# Redesigning a minibinder for a bacterial DNA cytosine methyltransferase

The target is a bacterial DNA cytosine methyltransferase.

Target sequence: MNMHDLNPSDRAVLREPEAAVRDRAGLRVLVACEFSGVVRGAFRARGHDAWSCDILPAEDGSPFHFHGSIRDVPMAGWDLMIAHPPCTYLTNAGARWWPKRQQEQADALEFVRWLMALPIPRIALENPPGRIGSQIRKADQYVHPWQFGHMETKTTGLWLKRLPKLVPTNDVRSEMMKLTLAERSRVHWMPPGPNRWKERSRTFQGIADAMAHQWGQTASGCSNTARSDDQSKVDDQEPTAGSSHG

Starting binder: EDGLYGDLSDEEQKEFMEIEFMNLFDDFDEYEEENDDDDDDFEEILDKYAKEAYEFFRDEFKKNFGDLDKVKKVFDKFVKDYKKEIKKYKKKKK

All structures and binding changes here are computed predictions, not lab measurements.

## Methionine in place of Phe61, histidine in place of Tyr82, tyrosine in place of Glu85

The starting binder is our first template, the design a candidate is built on and compared with. Its Phe61 grazes the target's Asn92, while Tyr82 and Glu85, in helix 3, rest on the target's Trp189. Would this candidate bind less well?

No, it is predicted to bind about as well, so the template stays. Met61 remains peripheral, both new rings lie against Trp189, and Tyr85 adds a hydrogen bond to its backbone without evident benefit.

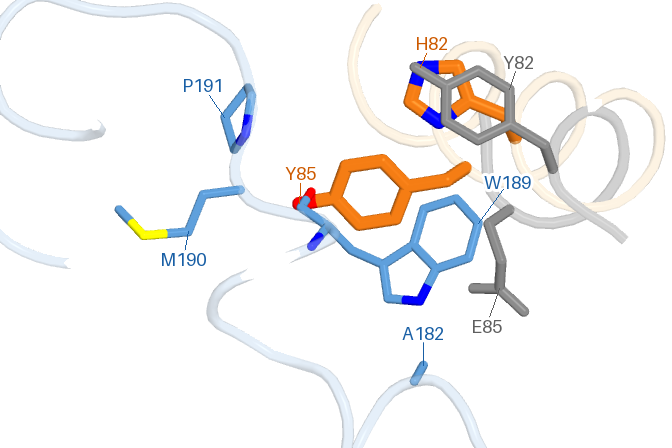
Tyrosine in place of Glu85 and histidine in place of Tyr82 near the target's Trp189, with old side chains gray, new ones orange and target residues blue. These views use one predicted model apiece and draw its polar contacts as dashes; the discussion ignores those that don't recur across predictions.

## Glutamine in place of Asn64

Asn64, in the binder's helix 2, only brushes the target's Ser134. Does a longer amide gain or lose affinity?

Neither: predicted affinity is conserved, and the template is unchanged. Gln64 brushes the target's Asn92 instead, trading one marginal contact for another.

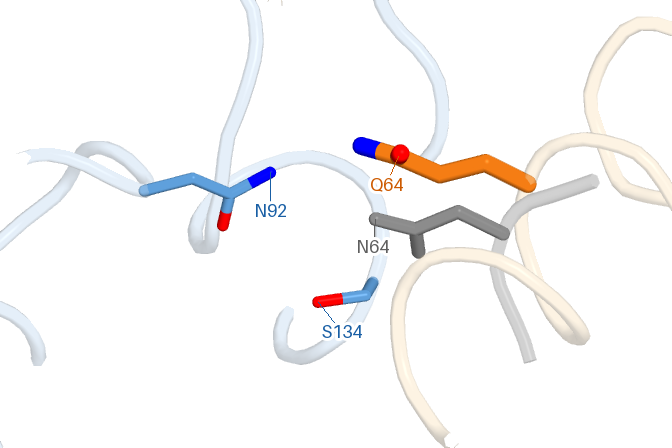
Glutamine in place of Asn64, with the target's Asn92 and Ser134.

## Glutamate in place of Asp29

The binder's Asp29 touches the target's Pro192 and forms a salt bridge with Arg196. Does glutamate improve binding?

No, modelled binding is on a par, and Asp29 stays. Glu29 keeps both interactions, suggesting that either length of acid can reach the flexible arginine.

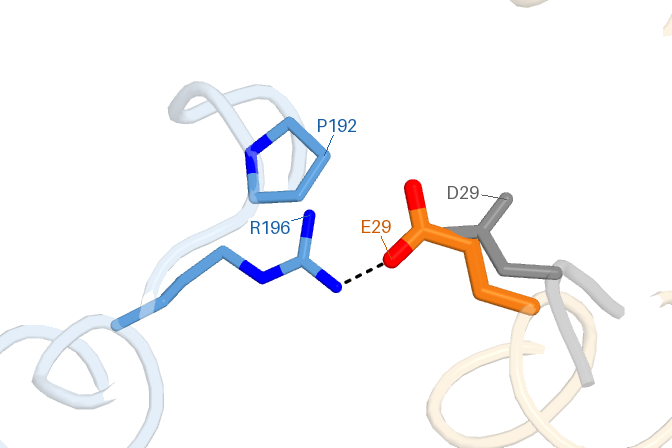
Glutamate in place of Asp29, with the target's Pro192 and Arg196.

## Leucine in place of Met22, methionine in place of Phe56, glutamate in place of Lys63

The binder's Met22 lies against the target's His188 and Trp189, Phe56 meets Trp98 and Pro99, and Lys63 skims Ser134 and Gln135. Will this candidate engage the target more strongly?

No, about as strongly in the prediction, so it is set aside. Leu22 preserves the hydrophobic packing, Met56 just reaches the target's Ala95, and Glu63 finds no lasting partner. The lost helix 2 contacts may contribute little.

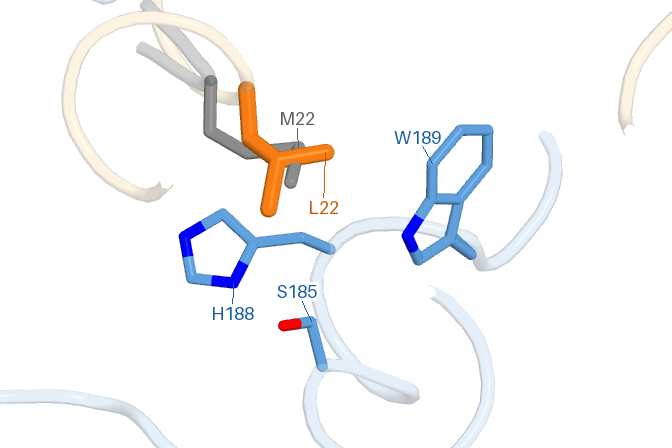
Leucine in place of Met22, with the target's Ser185, His188 and Trp189.

## Glutamine in place of Ile19

Ile19, in the binder's helix 1, sits against Thr155 in a target loop. Would a polar residue here bind less well?

No, it is predicted to bind far better, and this becomes the template. Gln19 packs against the target's Lys154 and Thr155 and hydrogen-bonds to the Thr155 backbone. Its amide probably satisfies a backbone group that isoleucine can only cover.

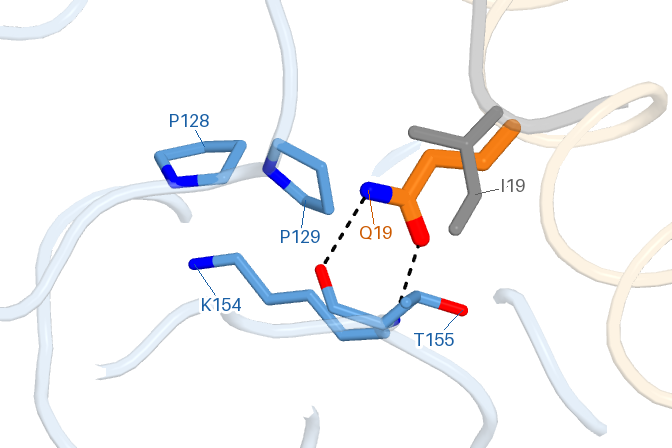
Glutamine in place of Ile19, with the target's Pro129, Lys154 and Thr155.

## Glycine in place of Asp7, methionine in place of Phe16, glutamate in place of Gln19

The binder's Asp7 forms a salt bridge with the target's Lys138, Phe16 contacts Pro129 and Thr155, and Gln19 holds the Thr155 backbone. Does the candidate gain or lose affinity?

It loses predicted affinity and is dropped. Gly7 gives up the salt bridge, while Met16 keeps its packing and adds the target's Tyr142. Glu19 retains the backbone bond and adds a hydrogen bond to the target's His188. The missing bridge or a partly buried charge at position 19 could be responsible, but neither is tested alone.

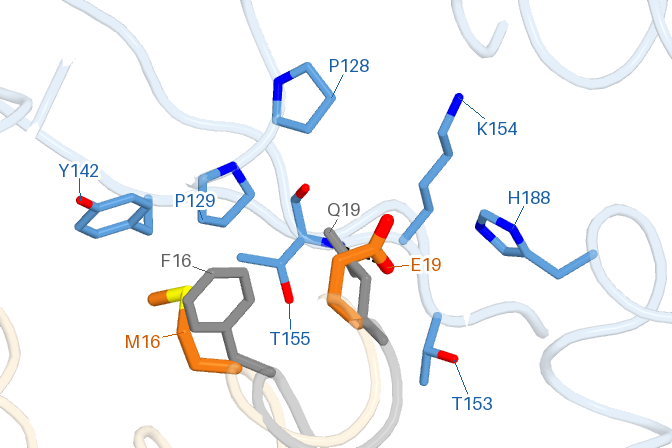
Glutamate in place of Gln19 and methionine in place of Phe16, with the target's Pro129, Tyr142, Thr155 and His188.

## Methionine in place of Glu15

The binder's Glu15 hydrogen-bonds to the target's His144 and Trp146 and also touches Thr153. Does methionine improve binding?

No, computed binding declines, so Glu15 stays. Met15 contacts the target's Met177 instead. That hydrophobic contact apparently cannot replace a carboxylate's hydrogen bonds to ring nitrogens.

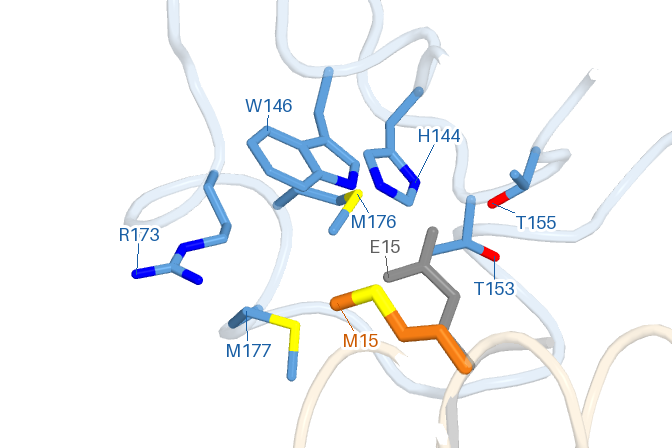
Methionine in place of Glu15, with the target's His144, Trp146 and Met177.

## Isoleucine in place of Phe16, methionine in place of Phe56, glutamine in place of Phe57

In the template, Phe16 rests on the target's Pro129 and Thr155, Phe56 now hardly reaches Ala95, and Phe57 covers Asn92 and Ala95. Will replacing these rings let the binder engage more strongly?

Yes, the prediction is stronger, and all three substitutions enter the template. Ile16 keeps the same partners, Met56 settles against the target's Ala95 and Arg96, and Gln57 hydrogen-bonds to Asn92 while touching Ala95 and Trp98. Smaller side chains may fit these surfaces better, though no one substitution can take the credit.

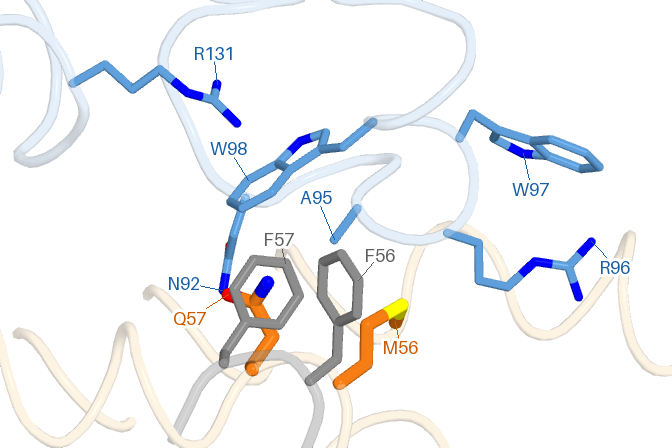
Glutamine in place of Phe57 and methionine in place of Phe56, with the target's Asn92, Ala95, Arg96 and Trp98.

## Histidine in place of Glu20

The binder's Glu20 is linked to the target's Asn92 by a backbone hydrogen bond. Would histidine bind less well?

Yes, it is expected to, and Glu20 stays. His20 leans on Asn92 without that bond, and the binder's Asn23 loses the target's Ala93. The ring may disturb how helix 1 sits on this loop.

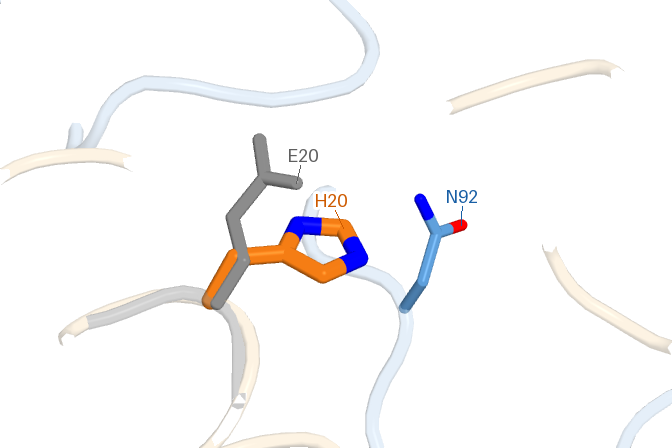
Histidine in place of Glu20, with the target's Asn92.

## Isoleucine in place of Glu11

The binder's Glu11 makes only glancing contact with the target's Arg173. Does isoleucine gain or lose affinity?

Neither, according to the prediction, so the template stands. Ile11 packs against Arg173, and the binder's Glu15 forms a salt bridge with it. With another acid nearby, the charge at position 11 seems dispensable.

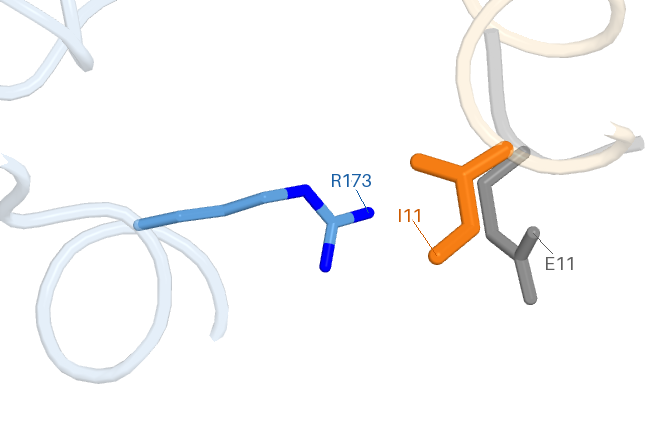
Isoleucine in place of Glu11, with the target's Arg173.

## Serine in place of Leu8, aspartate in place of Gln19, histidine in place of Asp81

The binder's Leu8 rests on the target's Tyr142, Gln19 bonds to the Thr155 backbone, and Asp81 skims Trp189. Does this combination improve binding?

No, predicted binding falls sharply, and the candidate is dropped. Ser8 lets go of Tyr142, and His81 touches the target's Leu181. Asp19 keeps the backbone bond and adds another to Thr155. Lost hydrophobic cover or the cost of burying an acid could explain the fall, but the two cannot be separated.

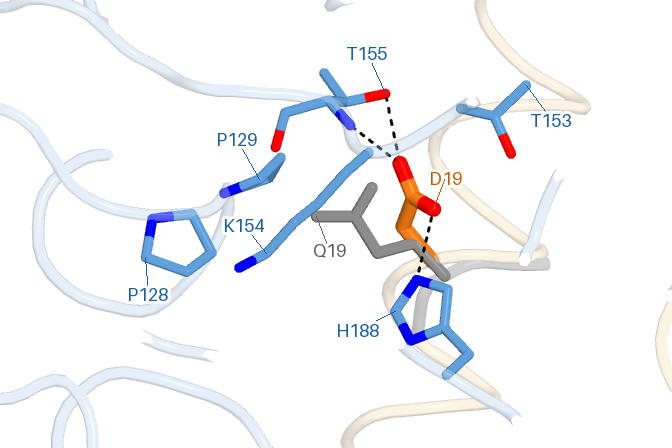
Aspartate in place of Gln19, with the target's Lys154, Thr155 and His188.

## Leucine in place of Met56

The binder's Met56 lies against the target's Ala95 and Arg96. Will leucine engage the target more strongly?

No, modelled strength is about the same, and Met56 stays. Leu56 has the same partners, so either medium-sized hydrophobic side chain seems to serve.

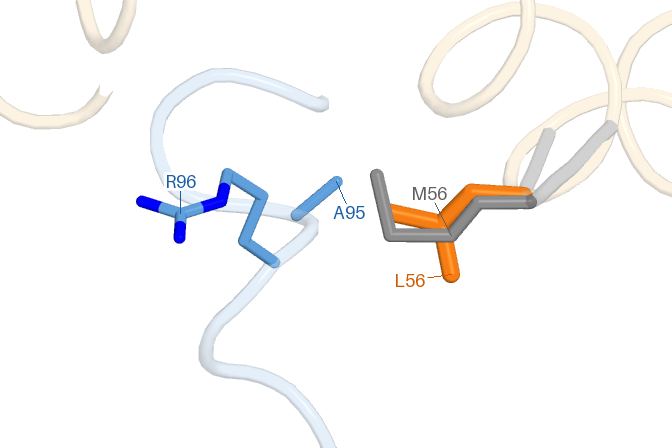
Leucine in place of Met56, with the target's Ala95 and Arg96.

## Leucine in place of Tyr5, methionine in place of Leu8, alanine in place of Asn23

The binder's Tyr5 contacts the target's Pro129 and Tyr142 and hydrogen-bonds to the Gly130 backbone. Leu8 also meets Tyr142, and Asn23 touches Asn92 and Ala93. Would this candidate bind less well?

Yes, predicted binding weakens, so the template remains. Met8 and Ala23 keep their partners, but Leu5 retains only Tyr142, and the binder's Leu4 slips off Gly133 and Lys138. Losing the tyrosine's ring and hydroxyl is a plausible, unisolated cause.

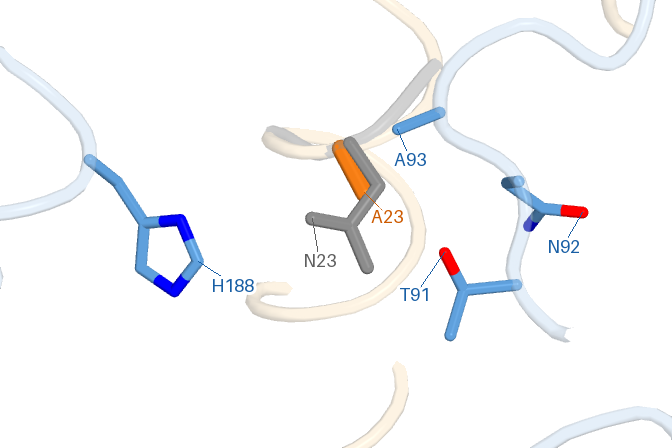
Alanine in place of Asn23, with the target's Thr91, Asn92 and Ala93.

## Aspartate in place of Tyr5, arginine in place of Leu24, aspartate in place of Glu30

The binder's Tyr5 spans the target's Pro129, Gly130 and Tyr142. Leu24 grazes Asn92 and Ala95, and Glu30 touches Trp97. Does the candidate gain or lose affinity?

It loses a great deal of predicted affinity and is discarded. Neither aspartate holds a contact, and the binder's Asp7 loses its bridge to Lys138. Arg24 packs against the target's Asn92, Ala95 and Arg96, bringing like charges together. A loosened N-terminal loop and charge repulsion may both contribute.

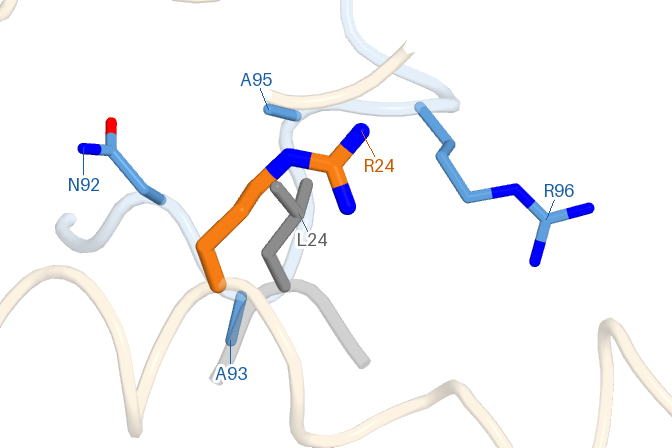
Arginine in place of Leu24, with the target's Asn92, Ala95 and Arg96.

## Tyrosine in place of Ile86

Ile86, in the binder's helix 3, has no consistent contact with the target. Does tyrosine improve binding?

Yes, computed binding improves, and this becomes the template. Tyr86 packs against the target's Trp189, probably because its longer, aromatic side chain spans a gap that isoleucine cannot. Farther away, the binder's Tyr5 shifts from Pro129 and Gly130 to touch Lys138 and hydrogen-bond to Tyr142.

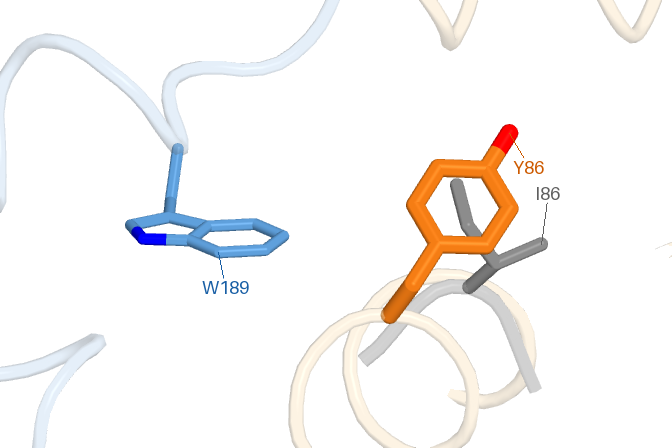
Tyrosine in place of Ile86, with the target's Trp189.

## Isoleucine in place of Gln57

The binder's Gln57 now rests on the target's Asn92 and Ala95. Will isoleucine engage the target more strongly?

No, about as strongly in the model, so Gln57 stays. Ile57 only brushes Asn92, which suggests that the glutamine's contacts are not essential in this template.

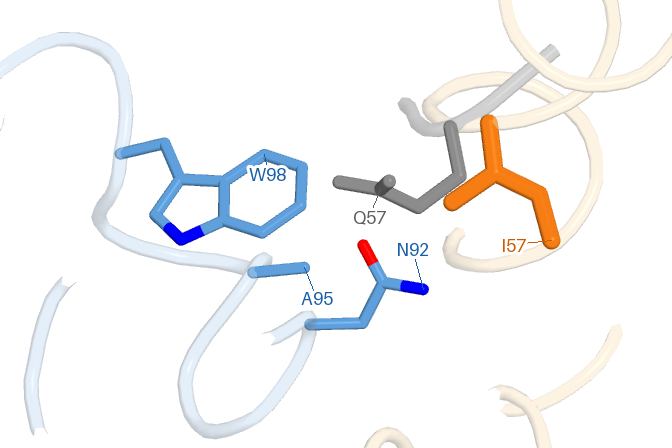
Isoleucine in place of Gln57, with the target's Asn92, Ala95 and Trp98.

## Lysine in place of Tyr31

The binder's Tyr31 lies against the target's Arg96. Would lysine bind less well?

Yes, it is predicted to, and Tyr31 stays. Lys31 makes no stable contact. An aromatic ring can pair favorably with arginine's positive charge, whereas lysine is likely repelled.

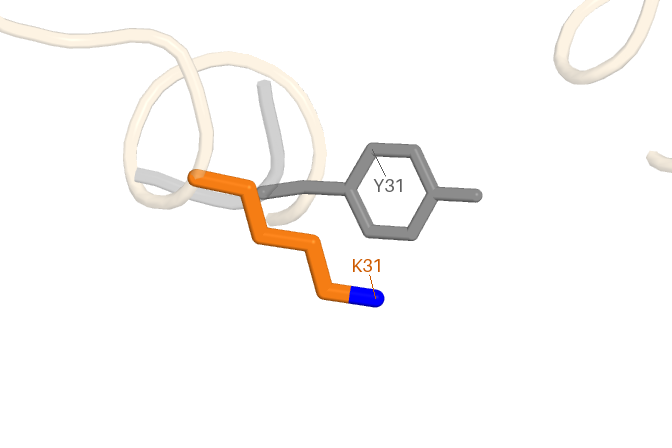
Lysine in place of Tyr31, with the old binder laid onto the new pose and no target residue close enough to draw.

## What the predictions favor

The best design carries Ile16, Gln19, Met56, Gln57 and Tyr86. It is predicted to bind far better than the starting binder, with a confidently modelled interface.

Final binder: EDGLYGDLSDEEQKEIMEQEFMNLFDDFDEYEEENDDDDDDFEEILDKYAKEAYEMQRDEFKKNFGDLDKVKKVFDKFVKDYKKEYKKYKKKKK

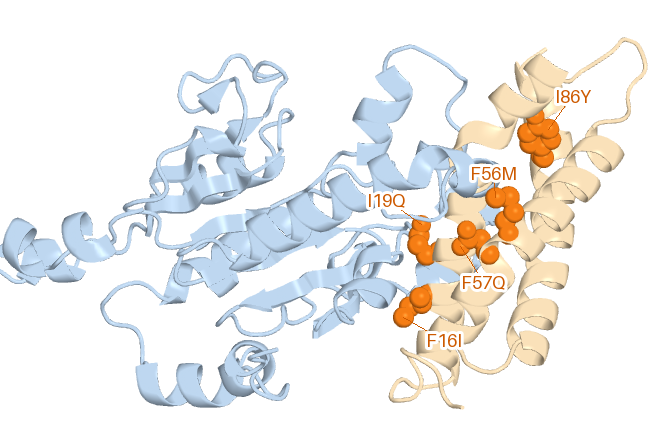
The final complex, with the target pale blue, the binder pale orange and side chains that differ from the start as orange spheres.

The predictions favor polar side chains matched to the target's loops along helix 1. The clearest is glutamine at binder position 19, bonding to the target's Thr155 backbone. Glutamate is preferred over methionine at 15, beside the target's His144, and over histidine at 20, beside Asn92. Binder acids at 7, 27, 29, 30 and 60 meet the target's Lys138, Arg196, Arg200 and Arg131, though most are not tested alone.

Aromatic rings are favored at binder position 86, against the target's Trp189, and at 31, against Arg96. Tyr5 and a hydrophobic residue at 8 appear worth keeping over the target's Tyr142. Smaller replacements for the phenylalanines at 16, 56 and 57 help as a group, while positions 11, 29, 56, 57 and 64 each tolerate an alternative.

The predictions argue against lysine at 31. With less certainty, since these appear only in combinations, they also disfavor acids at 19, arginine at 24 and stripping contacts from the binder's N-terminal loop.